Mutating a minibinder against an archaeal cyclophilin-like protein

The target was an archaeal protein containing a cyclophilin TM1367-like domain. Its binding site combined several strands, a short helix and neighbouring loops.

Target sequence: MRALTSFSSIPIRFIVEGVGEAKGEFIRFLAPRTVNALVRILPFEGRAALLNGGVYFPVSINLGVEKAKRSVNSGLIAYWPMARSLCIFYKAAKTHTPVNPVGKVRDEDLNVFRQVKIGVKITVVKI

Starting binder, a helical design of 72 residues: DEEELEEELERIFRRLMEILERDYERLKRRAGRRNKKEIEIIEDIYFIRRQALNQIFIQAMDILEEIEEENQ

Structure prediction before any mutation:
Amino acid sequence: MRALTSFSSIPIRFIVEGVGEAKGEFIRFLAPRTVNALVRILPFEGRAALLNGGVYFPVSINLGVEKAKRSVNSGLIAYWPMARSLCIFYKAAKTHTPVNPVGKVRDEDLNVFRQVKIGVKITVVKI
Amino acid sequence: DEEELEEELERIFRRLMEILERDYERLKRRAGRRNKKEIEIIEDIYFIRRQALNQIFIQAMDILEEIEEENQ
């Protein structure tokens, strides 16, 4: 069943400048190497750009594909190796290159990301 | 063929991204931490360049997908 919450998933919060906050989690089993690298650089921030059905912003890690997929569902947090960015999807989509799933945003908080404009600062912190 | 074109586009995009990242890191090193205004300009240029490159790649991939669908 679920492992201890502090070990297998890492609760995080997104602070979206001028919009609000959203809660989610990184989930180690989805892509252990990628998740561990992201956790190591927490807290981090970036300026948002838009995708079809999502937002993304640069992160300071540079990793390749890991359990990567192109079909993504609403609520997915993923690392995008081609763009060296973290993505948050609020709609199902097919990505142009593979992304590493790394976590999920709470369903009730997804609307925060639908309101993101280009250039908005998104900060990720560990809870 | 279409697969060759897709691979070539990914290769070109990856190379351009590496150049962009190298230039960004070099500019940051030259500016140092003391000149906050210069750093802010460098970050703005970096954001604009990253966004532009990604959008060009996305558009190119969309065109390839469209061609693939027409050939089926």

Every structure and binding effect described here was computed, not measured. Each mutant was made from the running best, initially the starting binder, and compared with it. Mutated residues always belong to the binder.

1. The first mutant had histidine in place of Tyr24 on helix 1 and valine in place of Gln51 on helix 2. The starting binder could not be placed reliably on the target, so the old contacts were unknown. The prediction was a better binder, and it became the running best. Val51 grazed the target's Ala49, Tyr56 and Ile118, while His24 made no lasting contact. A small nonpolar side chain plausibly suited that patch, though neither mutation was tested alone.

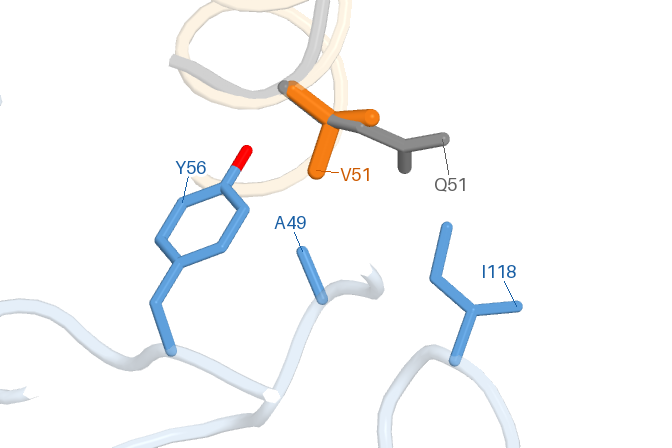
Valine in place of Gln51 near the target's Ala49, Tyr56 and Ile118, with the old side chain gray, the new one orange and target residues blue. Throughout, dashed lines are the polar contacts of just the one model drawn; the text counts only contacts that most of the models share.

2. Helix 1 received methionine in place of Glu10, which had skimmed the target's Thr97, and leucine in place of Met17, which had rested on its Arg84. Carrying both, the binder was predicted to bind better and became the running best. Met10 packed against the target's Met82 and Thr97, Leu17 covered its Ala83 and Arg84, and the binder's Glu18 gained a salt bridge to that arginine. Broader nonpolar contact probably helped.

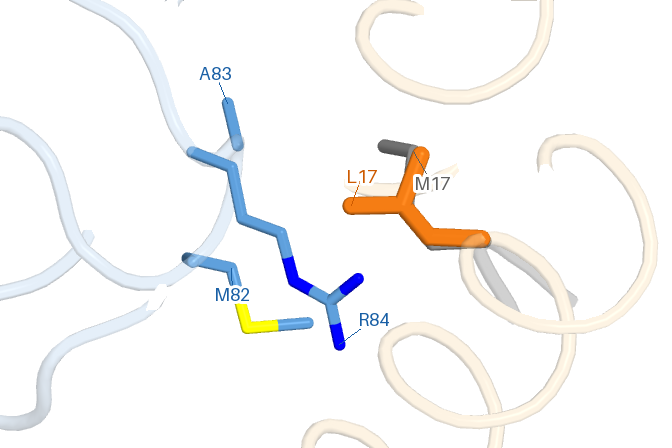
Leucine in place of Met17, beside the target's Met82, Ala83 and Arg84.

3. Valine went in place of Asn54, a helix 2 residue that had packed against and hydrogen-bonded to the target's Tyr56. With this mutation, binding was expected to increase greatly, and the mutant became the running best. Val54 lay against the target's Tyr56 and Trp80, and the binder's Phe13 now reached the target's Met82. Nonpolar contact with these aromatic rings apparently outweighed the lost hydrogen bond.

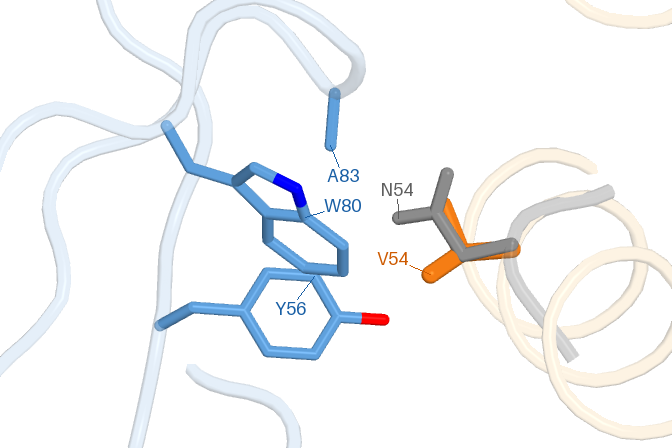
Valine in place of Asn54, beside the target's Tyr56, Trp80 and Ala83.

4. This mutant had arginine in place of Glu21, which had brushed the target's Arg84, and tyrosine in place of Phe47, which had covered its Arg47, Ala48, Ile118 and Gly119. Introducing them decreased predicted affinity. Tyr47 hydrogen-bonded to the target backbone at Ala48 and Gly119 but left Ile118, and Arg21 found no stable partner. The hydroxyl may not have repaid the lost packing, or the added positive charge may have been unwelcome.

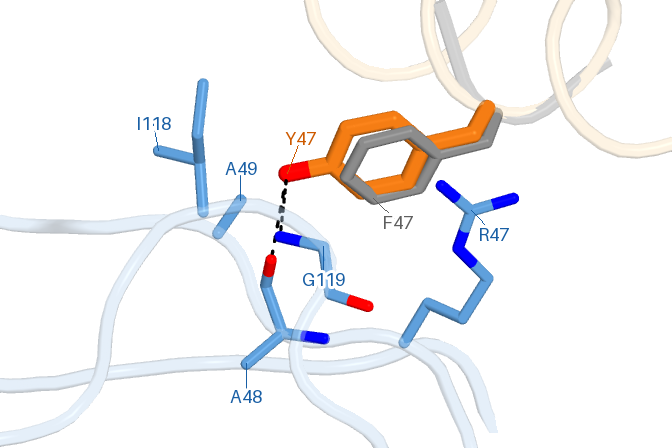
Tyrosine in place of Phe47, among the target's Arg47, Ala48, Ile118 and Gly119.

5. Asparagine went in place of Leu17, which had packed against the target's Ala83 and Arg84, and arginine in place of Phe57, which had lain on its Met82 and Thr97. The computed verdict was strongly destabilizing for binding. Asn17 lost steady contact and Arg57 kept only Met82. The binder's Met10 and Phe13 also left that methionine, and its Arg50 lost a hydrogen bond to the target's Ser85. Extra packing by binder residues Val54 and Ile58 seemingly could not compensate for a disrupted hydrophobic cluster.

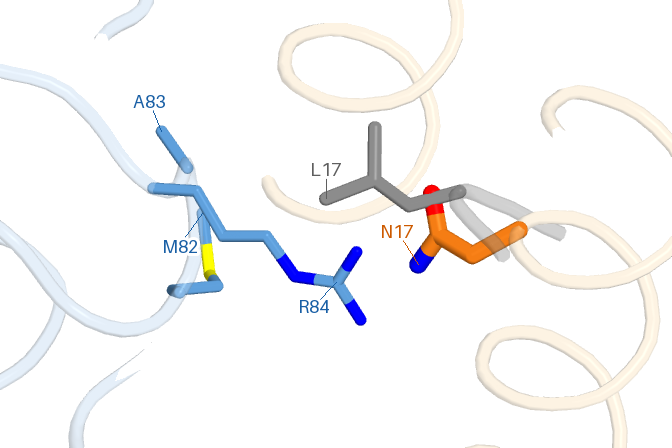
Asparagine in place of Leu17, with the target's Met82, Ala83 and Arg84.

6. Next came valine in place of Arg14, which had leaned on the target's Met82, and alanine in place of Val54, which had met its Tyr56 and Trp80. The model indicated a far worse binder. Val14 only grazed the target's Arg84, and Ala54 lost Trp80. The binder's Met10 regained the target's Thr97, but the bond from binder Arg50 to target Ser85 broke. Alanine was probably too short to span both rings, although either mutation could have contributed.

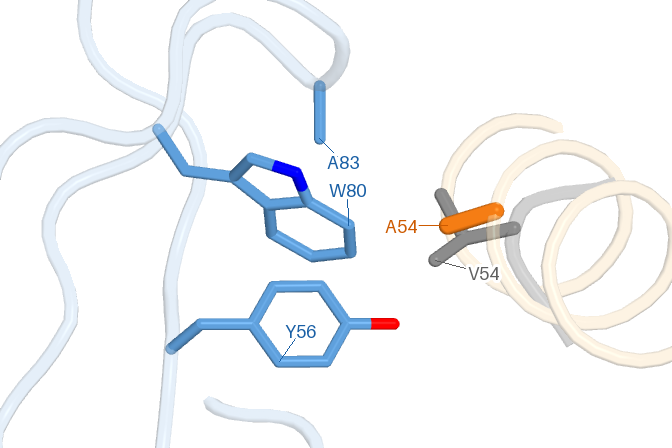
Alanine in place of Val54, with the target's Tyr56, Trp80 and Ala83.

7. Helix 1 took proline in place of Phe13, glutamine in place of Arg14 and methionine in place of Leu17. The first two old residues had touched the target's Met82, the third its Ala83 and Arg84. Carrying all three mutations, the binder was predicted to bind worse. Pro13 and Met17 retained those partners, while Gln14 merely skimmed the target's Arg84. Proline lacks the backbone hydrogen that helices use for bonding, so it may have strained helix 1.

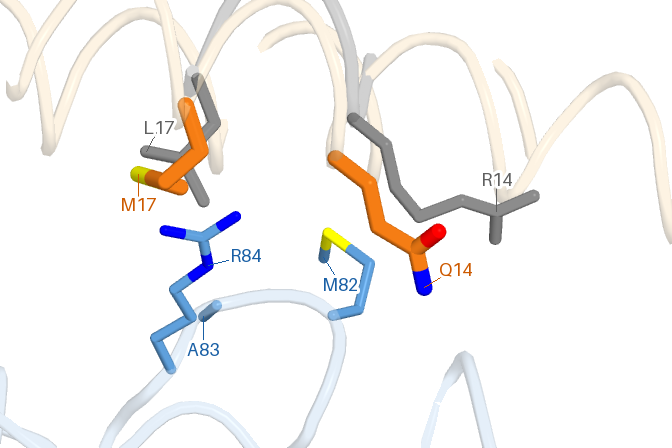
Methionine in place of Leu17 and glutamine in place of Arg14, near the target's Met82, Ala83 and Arg84.

8. Helix 2 took arginine in place of Glu43, which had lightly touched the target's Arg47, and isoleucine in place of Val51, by now packed against its Ile118. Binding was expected to decrease sharply. Arg43 held no contact, Ile51 shifted to the target's Ala49, and the binder's Asp44 lost its salt bridge to the target's Arg47. Charge reversal near that arginine and extra bulk at position 51 were both plausible causes.

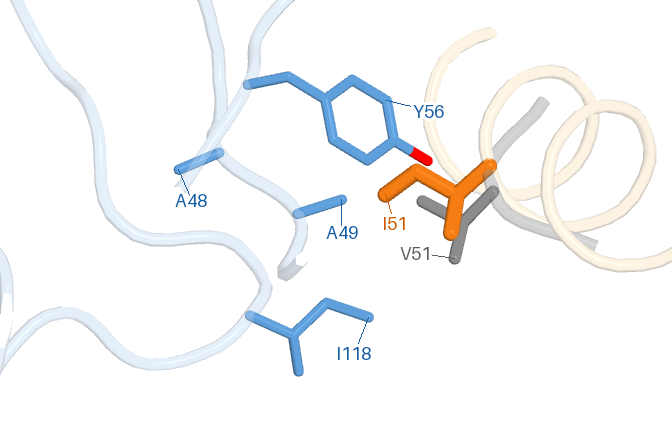
Isoleucine in place of Val51, among the target's Ala48, Ala49, Tyr56 and Ile118.

9. Aspartate went in place of Glu65, which sat late in helix 2 and just reached the target's Arg70. Introducing it left predicted affinity about unchanged, and it was not kept. The shorter Asp65 made no steady contact, suggesting that the glancing interaction had been worth little in this design.

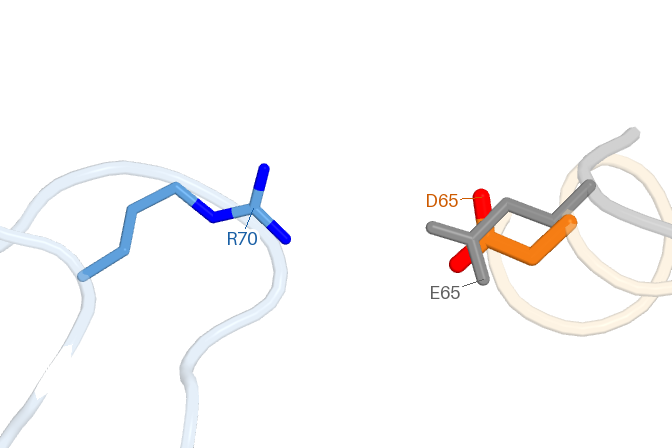
Aspartate in place of Glu65, with the target's Arg70.

10. This mutant had methionine in place of Phe13, a partner of the target's Met82, and arginine in place of Leu17, a partner of its Ala83 and Arg84. The pair was computed to destabilize binding. Met13 stayed on Met82, while Arg17 hydrogen-bonded to that residue's backbone and packed against the positively charged Arg84. The binder's Glu21 gained a salt bridge to Arg84, but its Arg50 released the target's Ser85. Repulsion between the arginines may have outweighed the new bonds.

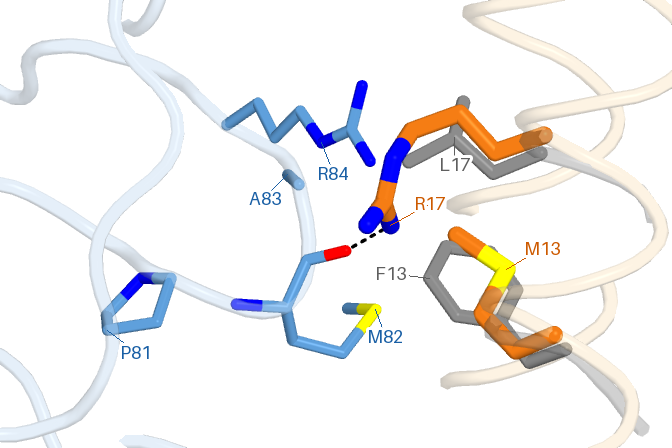
Arginine in place of Leu17 and methionine in place of Phe13, near the target's Pro81, Met82, Ala83 and Arg84.

11. Glutamine went in place of Met10, which had rested on the target's Met82. The change was predicted to be roughly neutral, so methionine stayed. Gln10 packed against the same residue, suggesting that a polar side chain of similar length could do the same job here.

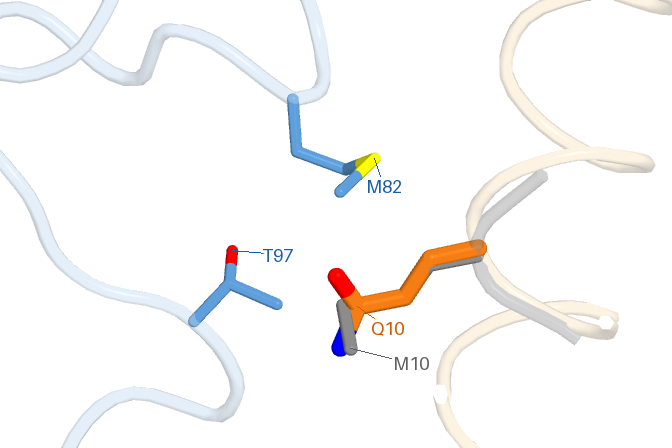
Glutamine in place of Met10, beside the target's Met82 and Thr97.

12. Glutamine was then tried in place of Leu17, which had covered the target's Ala83 and Arg84. Carrying this mutation alone, the binder was modelled as binding worse. Gln17 traded that packing for a hydrogen bond to the backbone of the target's Met82. Polar groups must shed water to make such bonds, which may explain the poor return.

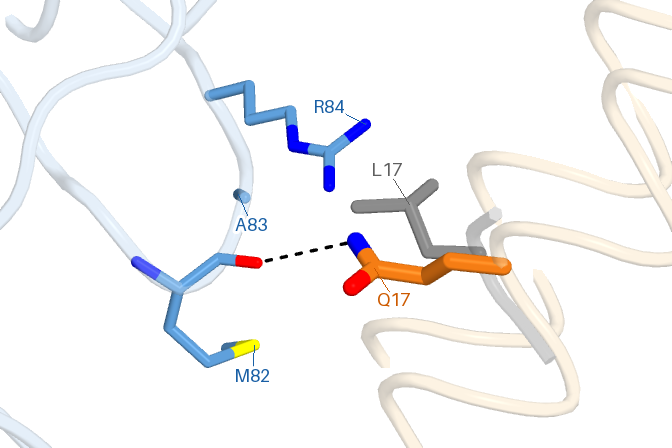
Glutamine in place of Leu17, beside the target's Met82, Ala83 and Arg84.

13. Helix 2 received alanine in place of Ile42, aspartate in place of Glu43 and serine in place of Asp62. Ile42 had lacked a regular partner, Glu43 had brushed the target's Arg47, and Asp62 had hydrogen-bonded to its His96. Binding was expected to increase, and this mutant became the running best. The new residues repeated the old contact pattern, which did not explain the gain. It may have been indirect: the binder's Phe13 and Ile58 now packed against the target's Ala83 and Trp80 respectively, and its Glu21 formed a salt bridge with the target's Arg84.

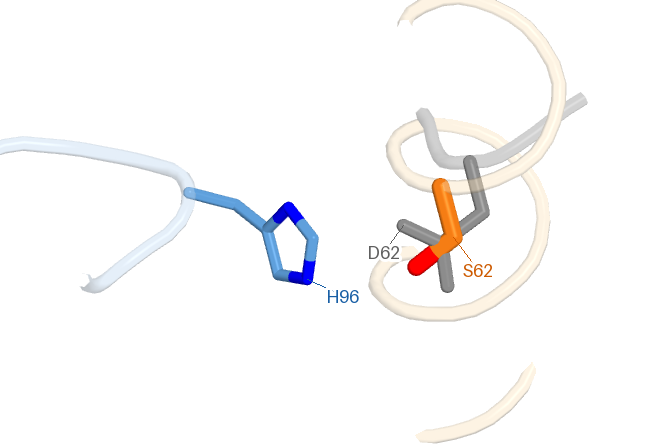
Serine in place of Asp62, beside the target's His96.

14. Serine went in place of Ile58, which had lain against the target's Trp80. Introducing it lowered predicted affinity. Ser58 touched the target's His96 instead, while the binder's Phe13 and Leu17 lost the target's Ala83, and Arg14 lost its packing on the target's Met82. The larger hydrophobic residue had perhaps helped seat both helices.

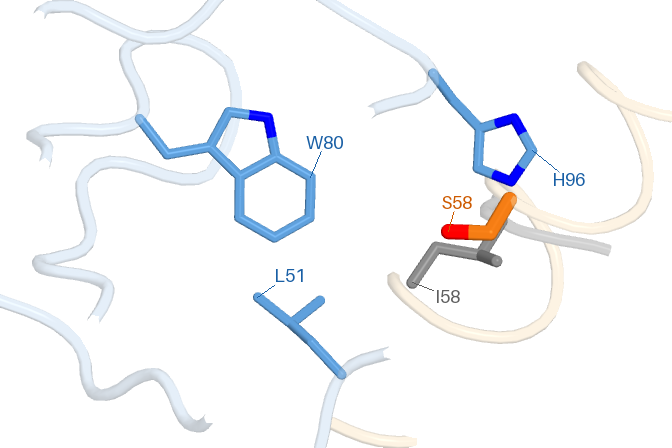
Serine in place of Ile58, with the target's Leu51, Trp80 and His96.

15. Serine in place of Ile58, the partner of the target's Trp80, returned alongside arginine in place of Ile39, which had made no persistent contact. The computed verdict was strongly destabilizing for binding. Ser58 again met the target's His96, helix 1 again lost packing, and the binder's Gln55 lost a hydrogen bond to the target backbone at Leu50. Arg39 seemed to deepen the loss, but it had no steady contact to explain why.

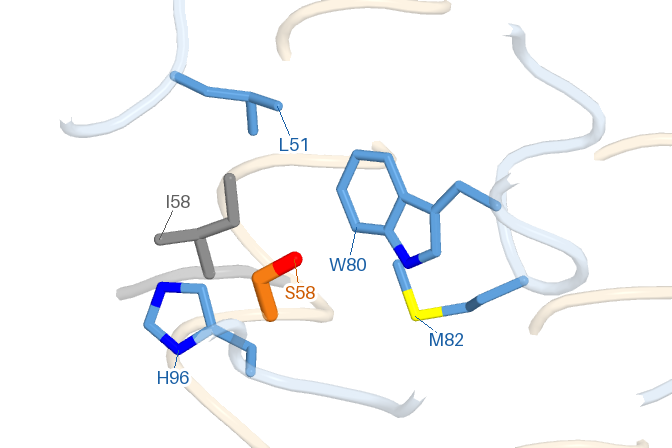
Serine in place of Ile58, with the target's Leu51, Trp80, Met82 and His96.

16. Methionine went in place of Leu17, which had covered the target's Ala83 and Arg84, and phenylalanine in place of Glu65, by now salt-bridged to its Arg70 and hydrogen-bonded to its His96. The prediction was a much worse binder. Met17 lost steady contact, its neighbours Phe13 and Arg14 lost some packing, and Phe65 simply rested on the target's Arg70. The grip of both helices had probably weakened.

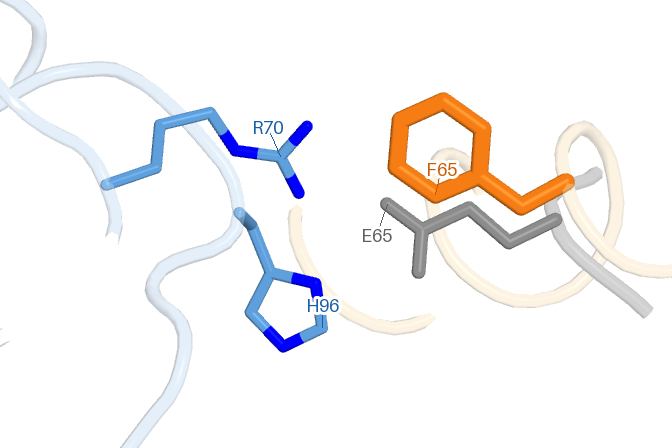
Phenylalanine in place of Glu65, near the target's Arg70 and His96.

17. Glutamine went in place of Arg14, which had hydrogen-bonded to the target's Asn62 and Pro81 backbone, packed against its Met82 and sat near its Arg84. Carrying glutamine, the binder was predicted to bind like the running best, which was retained. Gln14 still packed against Met82 and hydrogen-bonded to its backbone and to Arg84. New bonds and relief from repulsion may have balanced those lost.

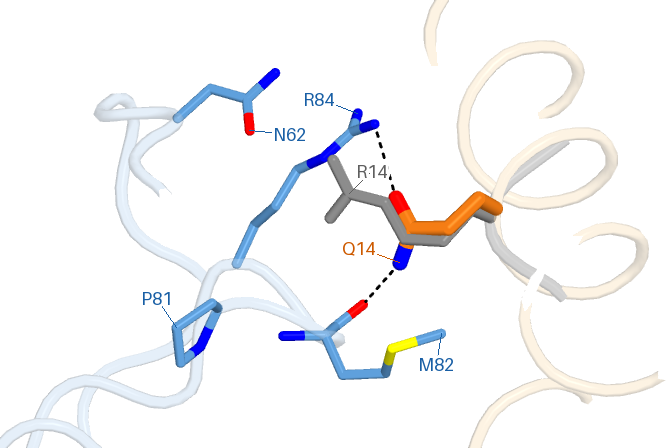
Glutamine in place of Arg14, among the target's Asn62, Pro81, Met82 and Arg84.

18. Isoleucine went in place of Val54, which had sat against the target's Tyr56 and Trp80. Binding was expected to decrease. Ile54 kept both rings and added the target's Ala83, but the binder's Phe13 lost that alanine and its Gln55 lost the bond to the target's Leu50. One extra carbon apparently crowded the interface.

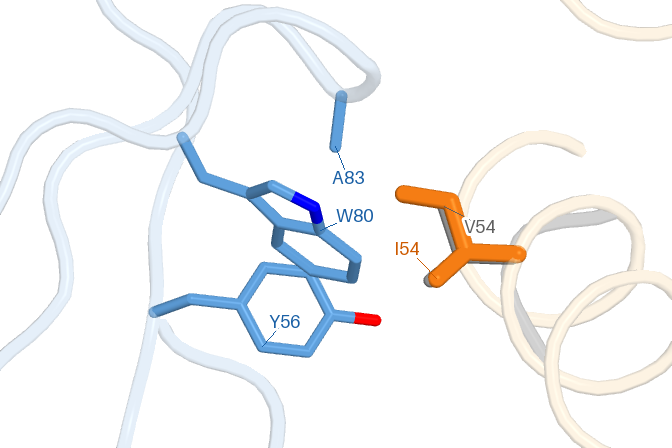
Isoleucine in place of Val54, beside the target's Tyr56, Trp80 and Ala83.

19. This mutant had alanine in place of Arg14, glutamine in place of Arg50 and histidine in place of Phe57. Arg14 had engaged the target's Asn62, Pro81 and Met82, and Phe57 its Met82 and Thr97. Arg50, though near the target's Arg84, had packed against its Pro58 and hydrogen-bonded to its Ser85 and Ala83 backbone. Introducing the three mutations greatly decreased predicted affinity. The binder could no longer be positioned reliably, perhaps because too many anchors vanished together.

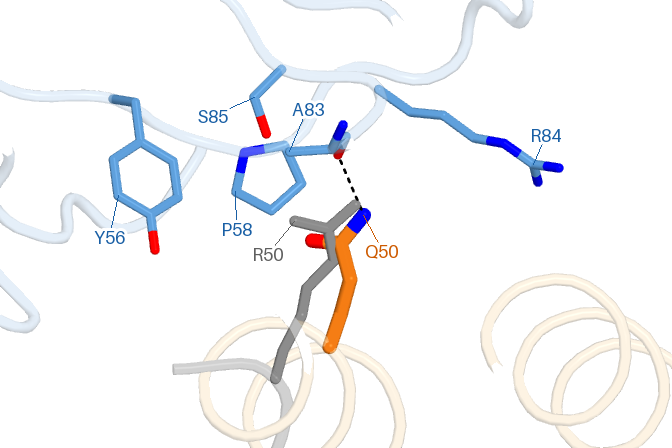
Glutamine in place of Arg50, with the target's Tyr56, Pro58, Ala83, Arg84 and Ser85.

The overall best was mutant 13, predicted to bind far better than the start and modelled with a confident interface. It had accumulated Met10, Leu17, His24, Ala42, Asp43, Val51, Val54 and Ser62.

Final sequence: DEEELEEELMRIFRRLLEILERDHERLKRRAGRRNKKEIEIADDIYFIRRVALVQIFIQAMSILEEIEEENQ

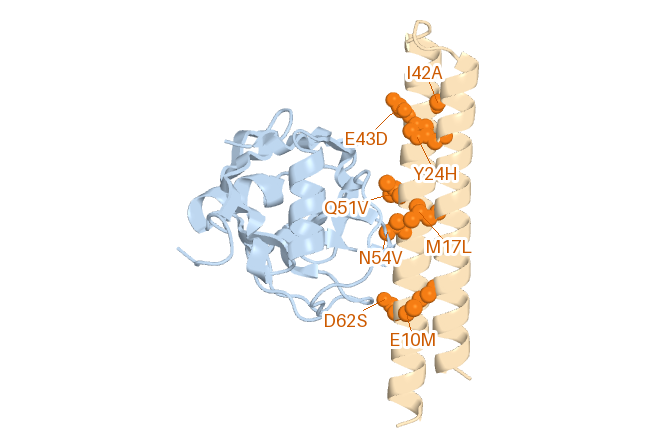
The final complex, with the target pale blue, the binder pale orange and side chains that differ from the start as orange spheres.

For this target, the predictions favored a closely fitted hydrophobic centre. The clearest preference was valine at binder position 54, against the target's Tyr56 and Trp80, where both polar asparagine and larger isoleucine did worse. Binder Leu17, on the target's Ala83 and Arg84, and binder Ile58, on its Trp80, each beat a polar replacement. The binder's Phe13 and Phe57 covered the target's Met82, and its Phe47 and Val51 covered the target's Ile118, although these were changed only in combinations.

Around that centre, the favored design paired binder Glu21, Asp44 and Glu65 with target Arg84, Arg47 and Arg70 respectively. It also hydrogen-bonded binder Arg50, Gln55 and Ser62 to target Ser85, Leu50 and His96. Binder positions 10 and 14 tolerated glutamine. The predictions argued against trading nonpolar packing for hydrogen bonds or resizing the central valines and, less certainly, against proline within helix 1 or new positive charges beside the target's arginines.